A tryptophan lying between a pair of cysteines marks this site on the target, a glutaredoxin family protein from a Chloroflexota bacterium. The binder is a 78-residue helical minibinder. All structures and binding effects here are model predictions, so experiments might show something different.

Target sequence: MSMKEVKIYSTPYCPWCKKTKKLLEDNGITYQDFDVAADRTAREEMISKAGQMAVPVIEIDGDFAIGYDEGWLTQKRGL

Starting binder: SREVMRIMRLLREAIRIVRSNPPAERLIRRNRRRARRIARRIAKLKGVSHRDYMRISSLMLRLITLLDSKQDELDAMN

Here is the predicted structure of the unmutated complex.
């Protein structure tokens, strides 16, 4: 069974991060959550890879979405 | 929103202060505390547009990144 790797760069206080996580959870999608306010390594990785200093940032199989983008998430995950 | 504008102003001022001063434990400690206080106000925001939130989160992460850079400078001095 092949599983896609989903990473979310978020902060605890981010309502749009919460909406993103709920969308994934409602569709049974497993993800790793990185708190970029507390985790410097994750923050630097987000900036380096996505070129953005804002949350949420969602990575699926090396492709990135900046901000809450339900359409992109749906298309990328087959939602 | 008046609170969104106040939060952005506080974040920009904190960024200015940290950027304009040499690395020091007191500078970093005070502004990390300030950042945590602002984060709690952000958490209480209601009805914030996606665009406004992205701007706020960008300013907060810029401040945190700047404080990390100042800590690196301070550590290199010691």
């Amino acid at each position: 069974m092949s599983m896609k790797e989903v990473k979310i760069y978020s902060t605890p206080y981010c309502p749009w991060c919460k909406k993103t996580k709920k969308l994934l959870e409602d569709n049974g999608i497993t993800y790793q959550d990185f708190d970029v306010a507390a985790d410097r390594t994750a923050r630097e990785e987000m900036i380096s890879k996505a070129g953005q200093m804002a949350v949420p940032v969602i990575e699926i199989d090396g492709d990135f979405a900046i901000g809450y983008d339900e359409g992109w998430l749906t298309q990328k995950r087959g939602l | 929103s008046r609170e969104v504008m106040r939060i952005m102003r506080l974040l920009r001022e904190a960024i200015r202060i940290v950027r304009s001063n040499p690395p020091a434990e007191r500078l970093i400690r005070r502004n990390r505390r300030r950042a945590r206080r602002i984060a709690r106000r952000i958490a209480k925001l209601k009805g914030v547009s996606h665009r406004d939130y992205m701007r706020i989160s960008s300013l907060m992460l810029r401040l945190i990144t700047l404080l990390d850079s100042k800590q690196d400078e301070l550590d290199a001095m010691n």

At the outset, the binder's second helix rests against the target's Tyr13. Its third helix runs from the target's Trp16, across the loop from Met53 to Val55, to Arg40 and Arg43. Every substitution is in the binder, and each variant is compared with the working design, the best so far.

What happens with p.Met8Leu in the first helix and p.His50Phe in the third?

Result: Predicted binding is essentially unchanged, so the starting binder stays. Position 8 makes no lasting target contact in either form. His50 lies against the target's Trp16, Gly67 and Tyr68 and hydrogen-bonds to the Tyr68 backbone. Phenylalanine cannot form that bond and keeps only Trp16 and Gly67, while other contacts shift in both directions.

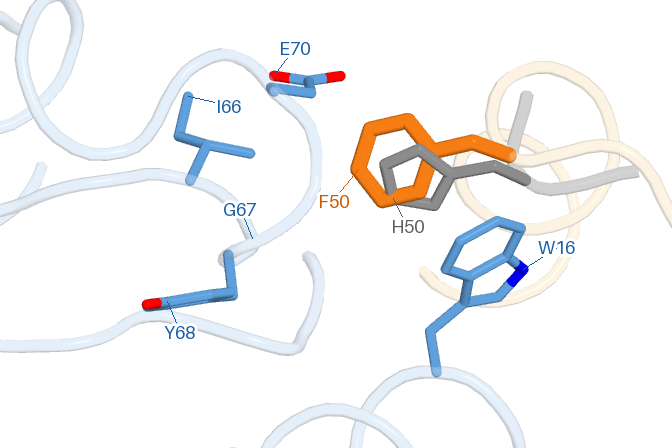
The site of p.His50Phe, with the old side chain in gray, the new one in orange, and target residues including Trp16, Gly67 and Tyr68 in blue. Dashes in these pictures mark polar contacts in a single prediction; some don't hold up in repeat predictions, and the text doesn't count them.

Does a large ring suit the second helix, as in p.Ala39Tyr?

Result: The substitution is predicted to strengthen binding and enters the working design. Alanine sits against the target's Tyr13, whereas tyrosine only grazes Thr11, Pro12 and Ala37. Such faint contacts do not explain the gain.

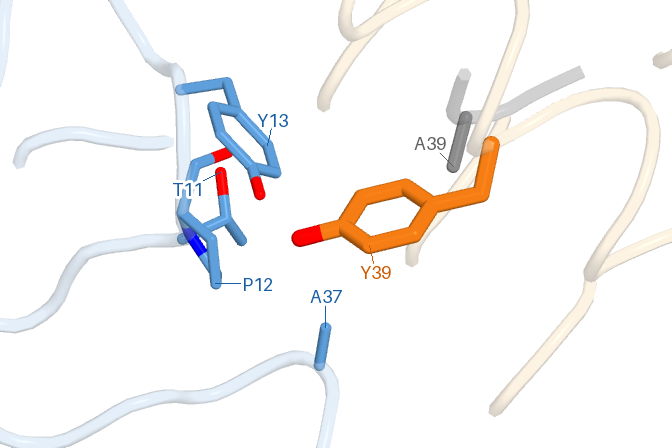
Substitution p.Ala39Tyr beside the target's Thr11, Pro12, Tyr13 and Ala37.

How does the third helix respond to p.Met54Ser with p.Ile64Ser?

Result: The pair is predicted to weaken binding severely and is dropped. Met54 covered the target's Val55, Ile66 and Gly67, and Ile64 met its Ala37 and Arg43. The variant cannot be placed reliably on the target. Small, polar serines probably give up too much nonpolar surface, though neither can be blamed alone.

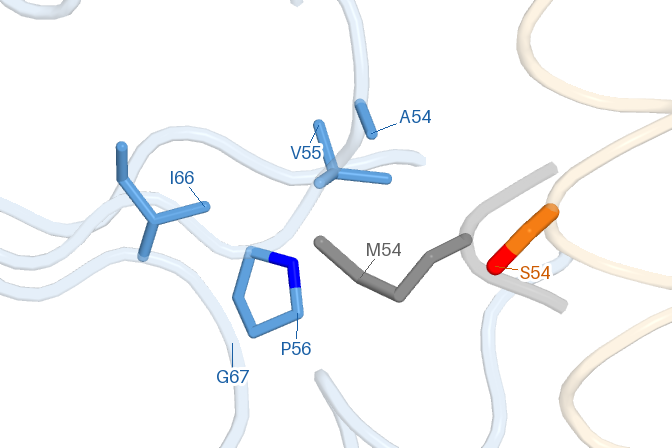
Substitution p.Met54Ser near the target's Val55, Ile66 and Gly67.

What does p.Ala43Val do in the second helix?

Result: Valine is predicted to weaken binding, so alanine stays. Both touch the target's Tyr13, leaving no clear explanation in the contacts. Valine branches close to the backbone, and may fit this spot or the helix less comfortably.

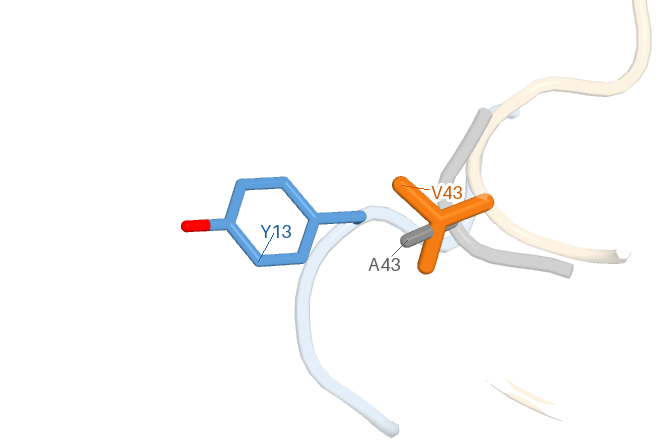
Substitution p.Ala43Val next to the target's Tyr13.

Is a longer polar side chain, p.Ser57Gln, a good match for the third helix?

Result: This substitution is predicted to weaken binding sharply and is set aside. Ser57 hydrogen-bonds to the backbone of the target's Val55. Glutamine merely touches Val55 and bonds to Thr11 instead, while the binder's Leu61 loses the target's Ala54. The new bond appears to be a poor trade for the contacts given up.

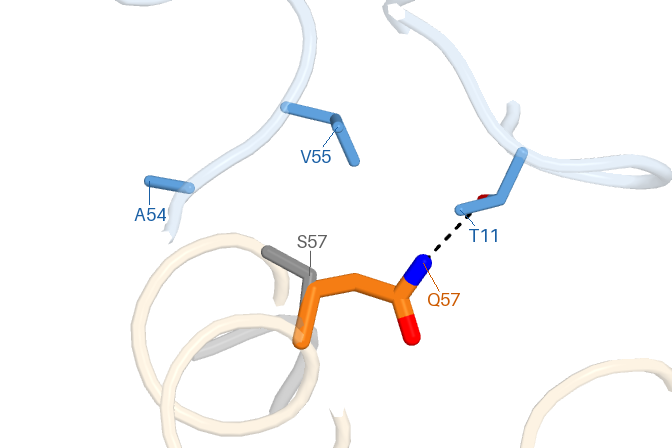
Substitution p.Ser57Gln with the target's Thr11, Ala54 and Val55.

What if the second helix gains a ring and the third loses one, through p.Ile42Phe and p.Tyr53Asn?

Result: Together they are predicted to strengthen binding, and both are carried forward. Ile42 had no consistent contact, but Phe42 spreads over the target's Tyr13, Cys14 and Pro15. Tyr53 lay against the target's Cys14, Pro15 and Trp16, whereas Asn53 keeps touching Trp16 and hydrogen-bonds to the backbones of Trp16 and Val55.

The backbones of the binder's loop residues Val48 and Ser49 also bond to the target's Trp16, and its Tyr39 meets Tyr13. The substitutions may be complementary, with one ring taking over from another while a compact amide satisfies backbone polar groups.

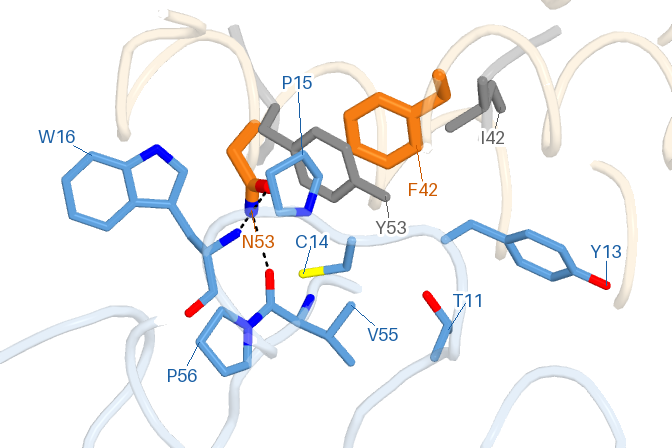
Substitutions p.Ile42Phe and p.Tyr53Asn around the target's Tyr13, Cys14, Pro15, Trp16 and Val55.

How do p.Met54Thr and p.Leu61Ile fare in the third helix?

Result: The pair leaves predicted binding about level and is not kept. Met54 reached the target's Ala54, Val55, Ile66 and Gly67, but threonine only brushes Ala54. Ile61 keeps leucine's contacts with the target's Met53 and Ala54, exchanging Val36 for Arg43 and Val55. Either methionine's reach is dispensable here or isoleucine makes up for it.

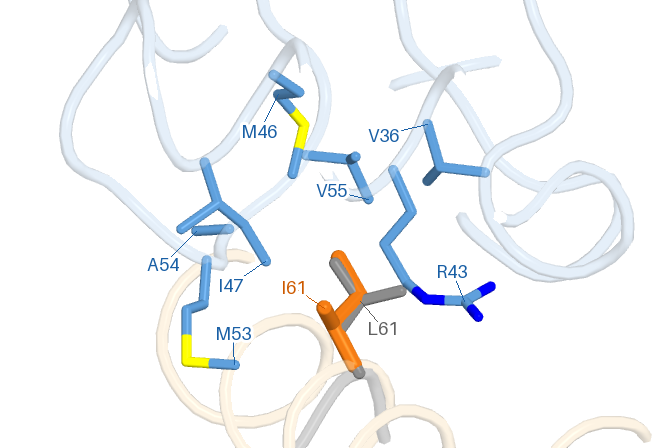
Substitution p.Leu61Ile among the target's Val36, Arg43, Met53, Ala54 and Val55.

Do neighboring phenylalanines, p.Tyr39Phe and p.Arg40Phe, change anything in the second helix?

Result: They make little difference to predicted binding, and the working design stands. Phe39 meets the target's Tyr13 as tyrosine did, and Phe40 rests on that same residue, which the binder's arginine only skimmed. Extra aromatic contact here brings no evident reward, and the hydroxyl at position 39 seems unimportant.

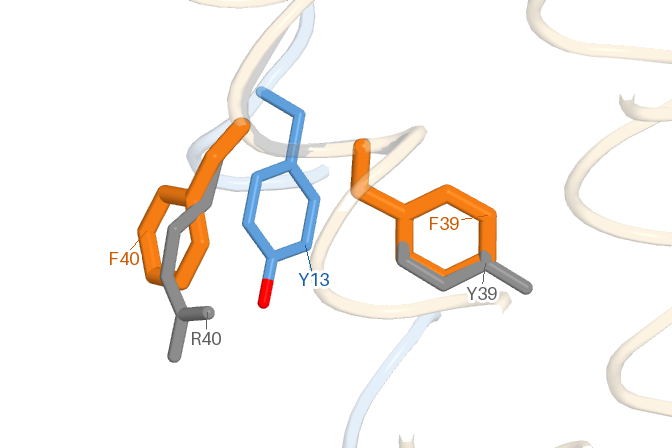
Substitutions p.Tyr39Phe and p.Arg40Phe beside the target's Tyr13.

What follows from p.Phe42Arg together with p.Val48Ile in the nearby loop?

Result: This combination is predicted to weaken binding greatly and is discarded. Arginine replaces the ring's coverage of the target's Tyr13, Cys14 and Pro15 with a hydrogen bond to the Tyr13 backbone. Ile48 keeps valine's backbone bond to the target's Trp16 and adds contact with Pro15, but the binder's Asn53 loses its Trp16 bond. A charged chain on a largely nonpolar patch is the likelier cause, although it is not tested alone.

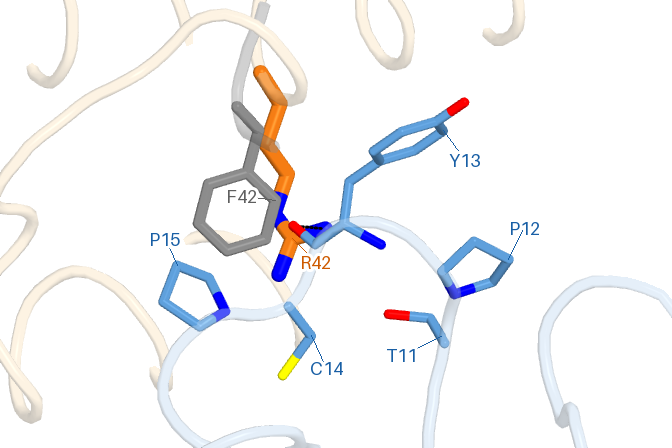
Substitution p.Phe42Arg near the target's Tyr13, Cys14 and Pro15.

How do the adjacent substitutions p.Asn53Arg and p.Met54Ile behave?

Result: They are predicted to weaken binding drastically, and neither is retained. No dependable bound arrangement emerges. Arginine may be too long to reproduce asparagine's bonds to the target's Trp16 and Val55, and isoleucine may not match methionine's fit against Ile66 and Gly67. Their effects cannot be separated.

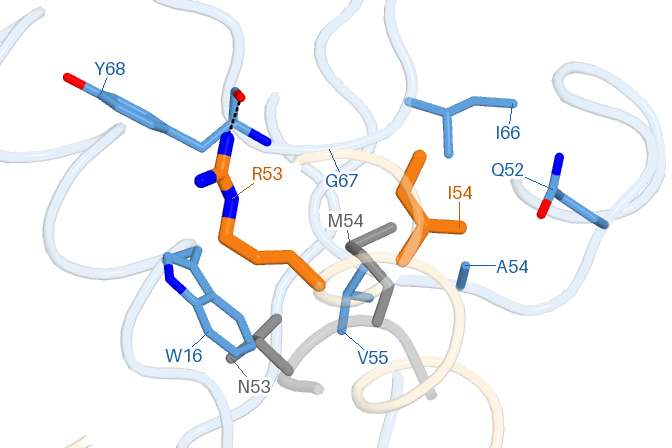
Substitutions p.Asn53Arg and p.Met54Ile with the target's Trp16, Val55, Ile66 and Gly67.

What comes of exchanging nonpolar side chains with p.Phe42Leu and p.Leu61Met?

Result: The exchange is predicted to weaken binding, so it is not adopted. Leu42 scarcely reaches the target's Tyr13 and loses Cys14 and Pro15. Met61 keeps the target's Val36 and Met53 but trades Ala54 for Arg43. The binder's Asn53 and Ser58 also lose bonds to the target backbone. Reduced coverage at position 42 is a plausible contributor.

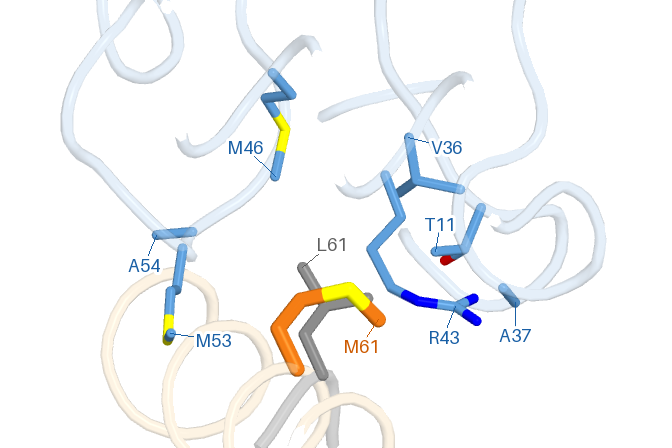
Substitution p.Leu61Met among the target's Val36, Arg43, Met53 and Ala54.

What about p.Ser49Trp in the loop with p.Asn53Leu in the third helix?

Result: These are predicted to weaken binding heavily and are left behind. Ser49 and Asn53 both hydrogen-bonded to the target's Trp16, and the variant's position on the target is now uncertain. Leucine resembles asparagine in size but has no polar side-chain groups, which could explain the loss, as could tryptophan's bulk.

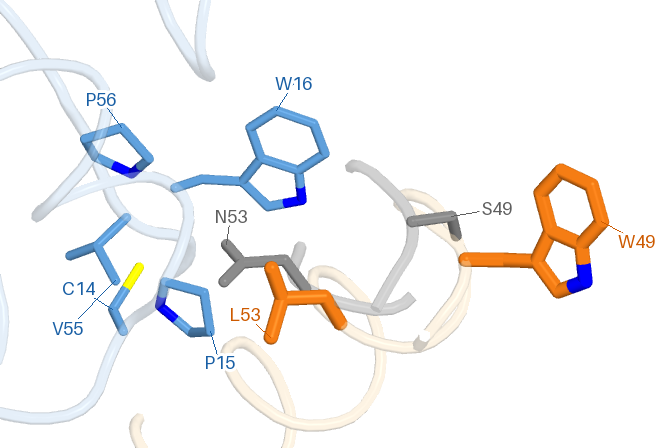
Substitutions p.Ser49Trp and p.Asn53Leu near the target's Pro15, Trp16 and Val55.

What does p.His50Phe do by itself?

Result: Predicted binding holds about steady, and histidine remains. Phenylalanine again keeps the target's Trp16 and Gly67 while losing Tyr68, and the binder's Thr65 gains a hydrogen bond to the target's Arg43. Histidine's bond to the Tyr68 backbone therefore looks optional.

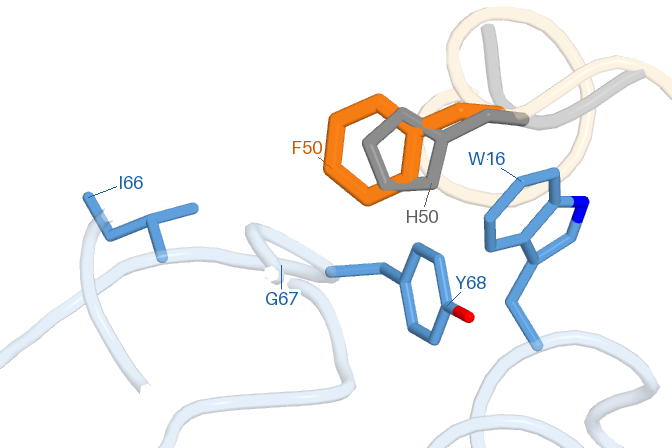
Substitution p.His50Phe beside the target's Trp16, Gly67 and Tyr68.

And what does p.Phe42Leu do by itself?

Result: Alone, it is predicted to weaken binding, so phenylalanine stays. Leucine touches the target's Tyr13 but not Cys14 or Pro15, and the binder's Met60 loses the target's Thr11. Being nonpolar is apparently not enough here, and a broad, flat ring seems to cover the patch better.

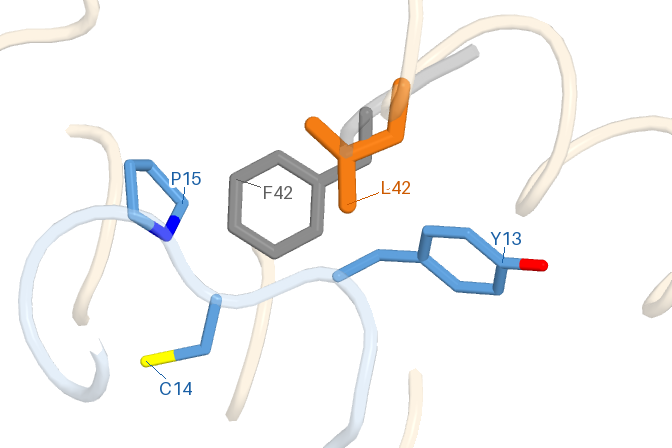
Substitution p.Phe42Leu with the target's Tyr13, Cys14 and Pro15.

Where does a move to alanine, with p.Tyr39Ala and p.Ser58Ala, lead?

Result: The pair is predicted to strengthen binding and joins the working design, returning position 39 to its original residue. Ala39 still touches the target's Tyr13. Ser58 hydrogen-bonded to the backbone of the target's Met53, whereas Ala58 nestles against Met53 and Ala54. The binder's Leu61 trades the target's Ala54 for Ala37, and Thr65 bonds to the target's Arg43.

Alanine favors helices and may suit this nonpolar spot, though the credit cannot be divided. Tyrosine's earlier advantage may have depended on neighbors that have since changed.

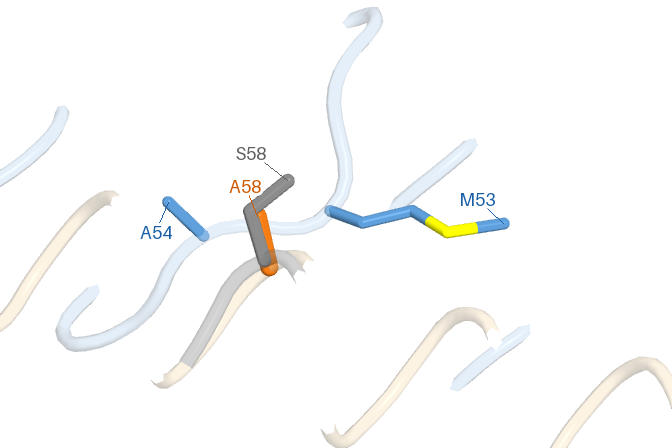
Substitution p.Ser58Ala next to the target's Met53 and Ala54.

What is the effect of combining p.Asn53Thr with p.Leu61Ile?

Result: The combination is predicted to weaken binding by a wide margin and is not kept. Threonine touches the target's Trp16 but lacks asparagine's bonds to the Trp16 and Val55 backbones. Ile61 keeps the target's Val36 and Met53, exchanging Ala37 and Val55 for Arg43. The binder's Ala43 also loses a backbone bond to the target's Tyr13. Since Ile61 was tolerated in an earlier pairing, suspicion falls mainly on position 53.

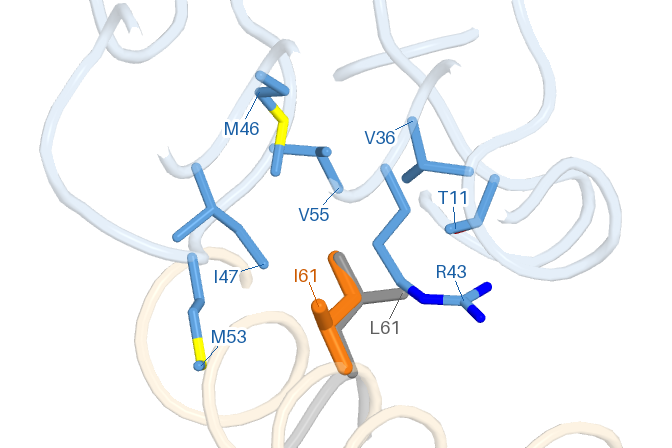
Substitution p.Leu61Ile near the target's Val36, Arg43, Met53 and Val55.

How does the third helix take p.His50Leu with p.Ser57Trp?

Result: Predicted binding stays roughly where it was, and the working design is unchanged. Leu50 touches the target's Trp16 and Tyr68, without histidine's hydrogen bond or Gly67 contact. Trp57 gives up serine's bond to the target's Val55 but lies across Thr11, Tyr13, Cys14 and Val55, while the binder's Phe42 loses Tyr13 and Cys14. One ring may be standing in for another, which suggests that size alone was not glutamine's problem at position 57.

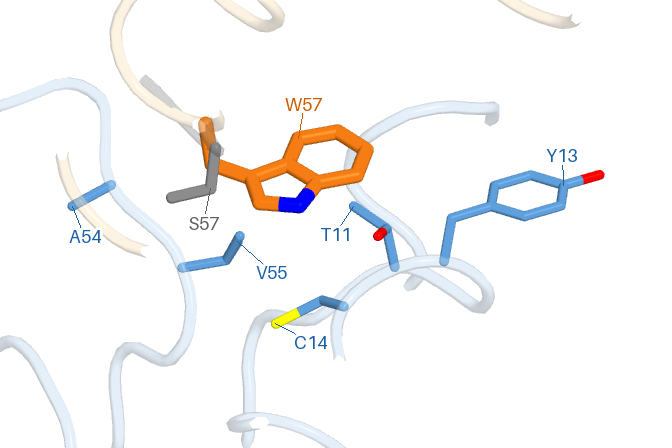
Substitution p.Ser57Trp among the target's Thr11, Tyr13, Cys14 and Val55.

The best design overall carries p.Ile42Phe, p.Tyr53Asn and p.Ser58Ala. It is predicted to bind far more strongly than the starting binder, and its interface is modelled with confidence.

Final binder: SREVMRIMRLLREAIRIVRSNPPAERLIRRNRRRARRIARRFAKLKGVSHRDNMRISALMLRLITLLDSKQDELDAMN

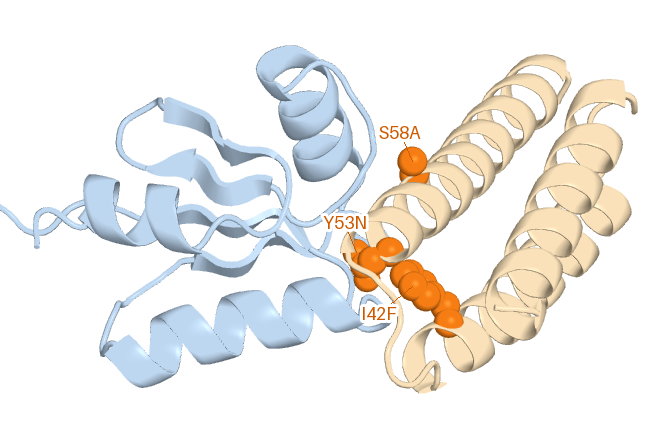
The final complex, with the target in pale blue, the binder in pale orange, and side chains that differ from the start as orange spheres.

For this target, the predictions favor an aromatic ring at binder position 42, covering the target's Tyr13, Cys14 and Pro15, together with asparagine at 53 to bond with the backbones of its Trp16 and Val55. They favor alanine at 43 beside the target's Tyr13, and serine at 57 to bond with its Val55. Alanines at 39 and 58 do well as a pair.

Along the third helix, the binder's nonpolar Met54, Leu61 and Ile64 cover the target surface from Ile66 to Ala37, and its Asp68 and Asp72 form salt bridges with the target's Arg43 and Arg40, although those charges are never varied. Position 50 tolerates nonpolar replacements.

The predictions argue against leucine at 42, valine at 43 and glutamine at 57. On the evidence of paired substitutions, they also discourage arginine at 42, serines at both 54 and 64, and replacing Asn53 with arginine, leucine or threonine.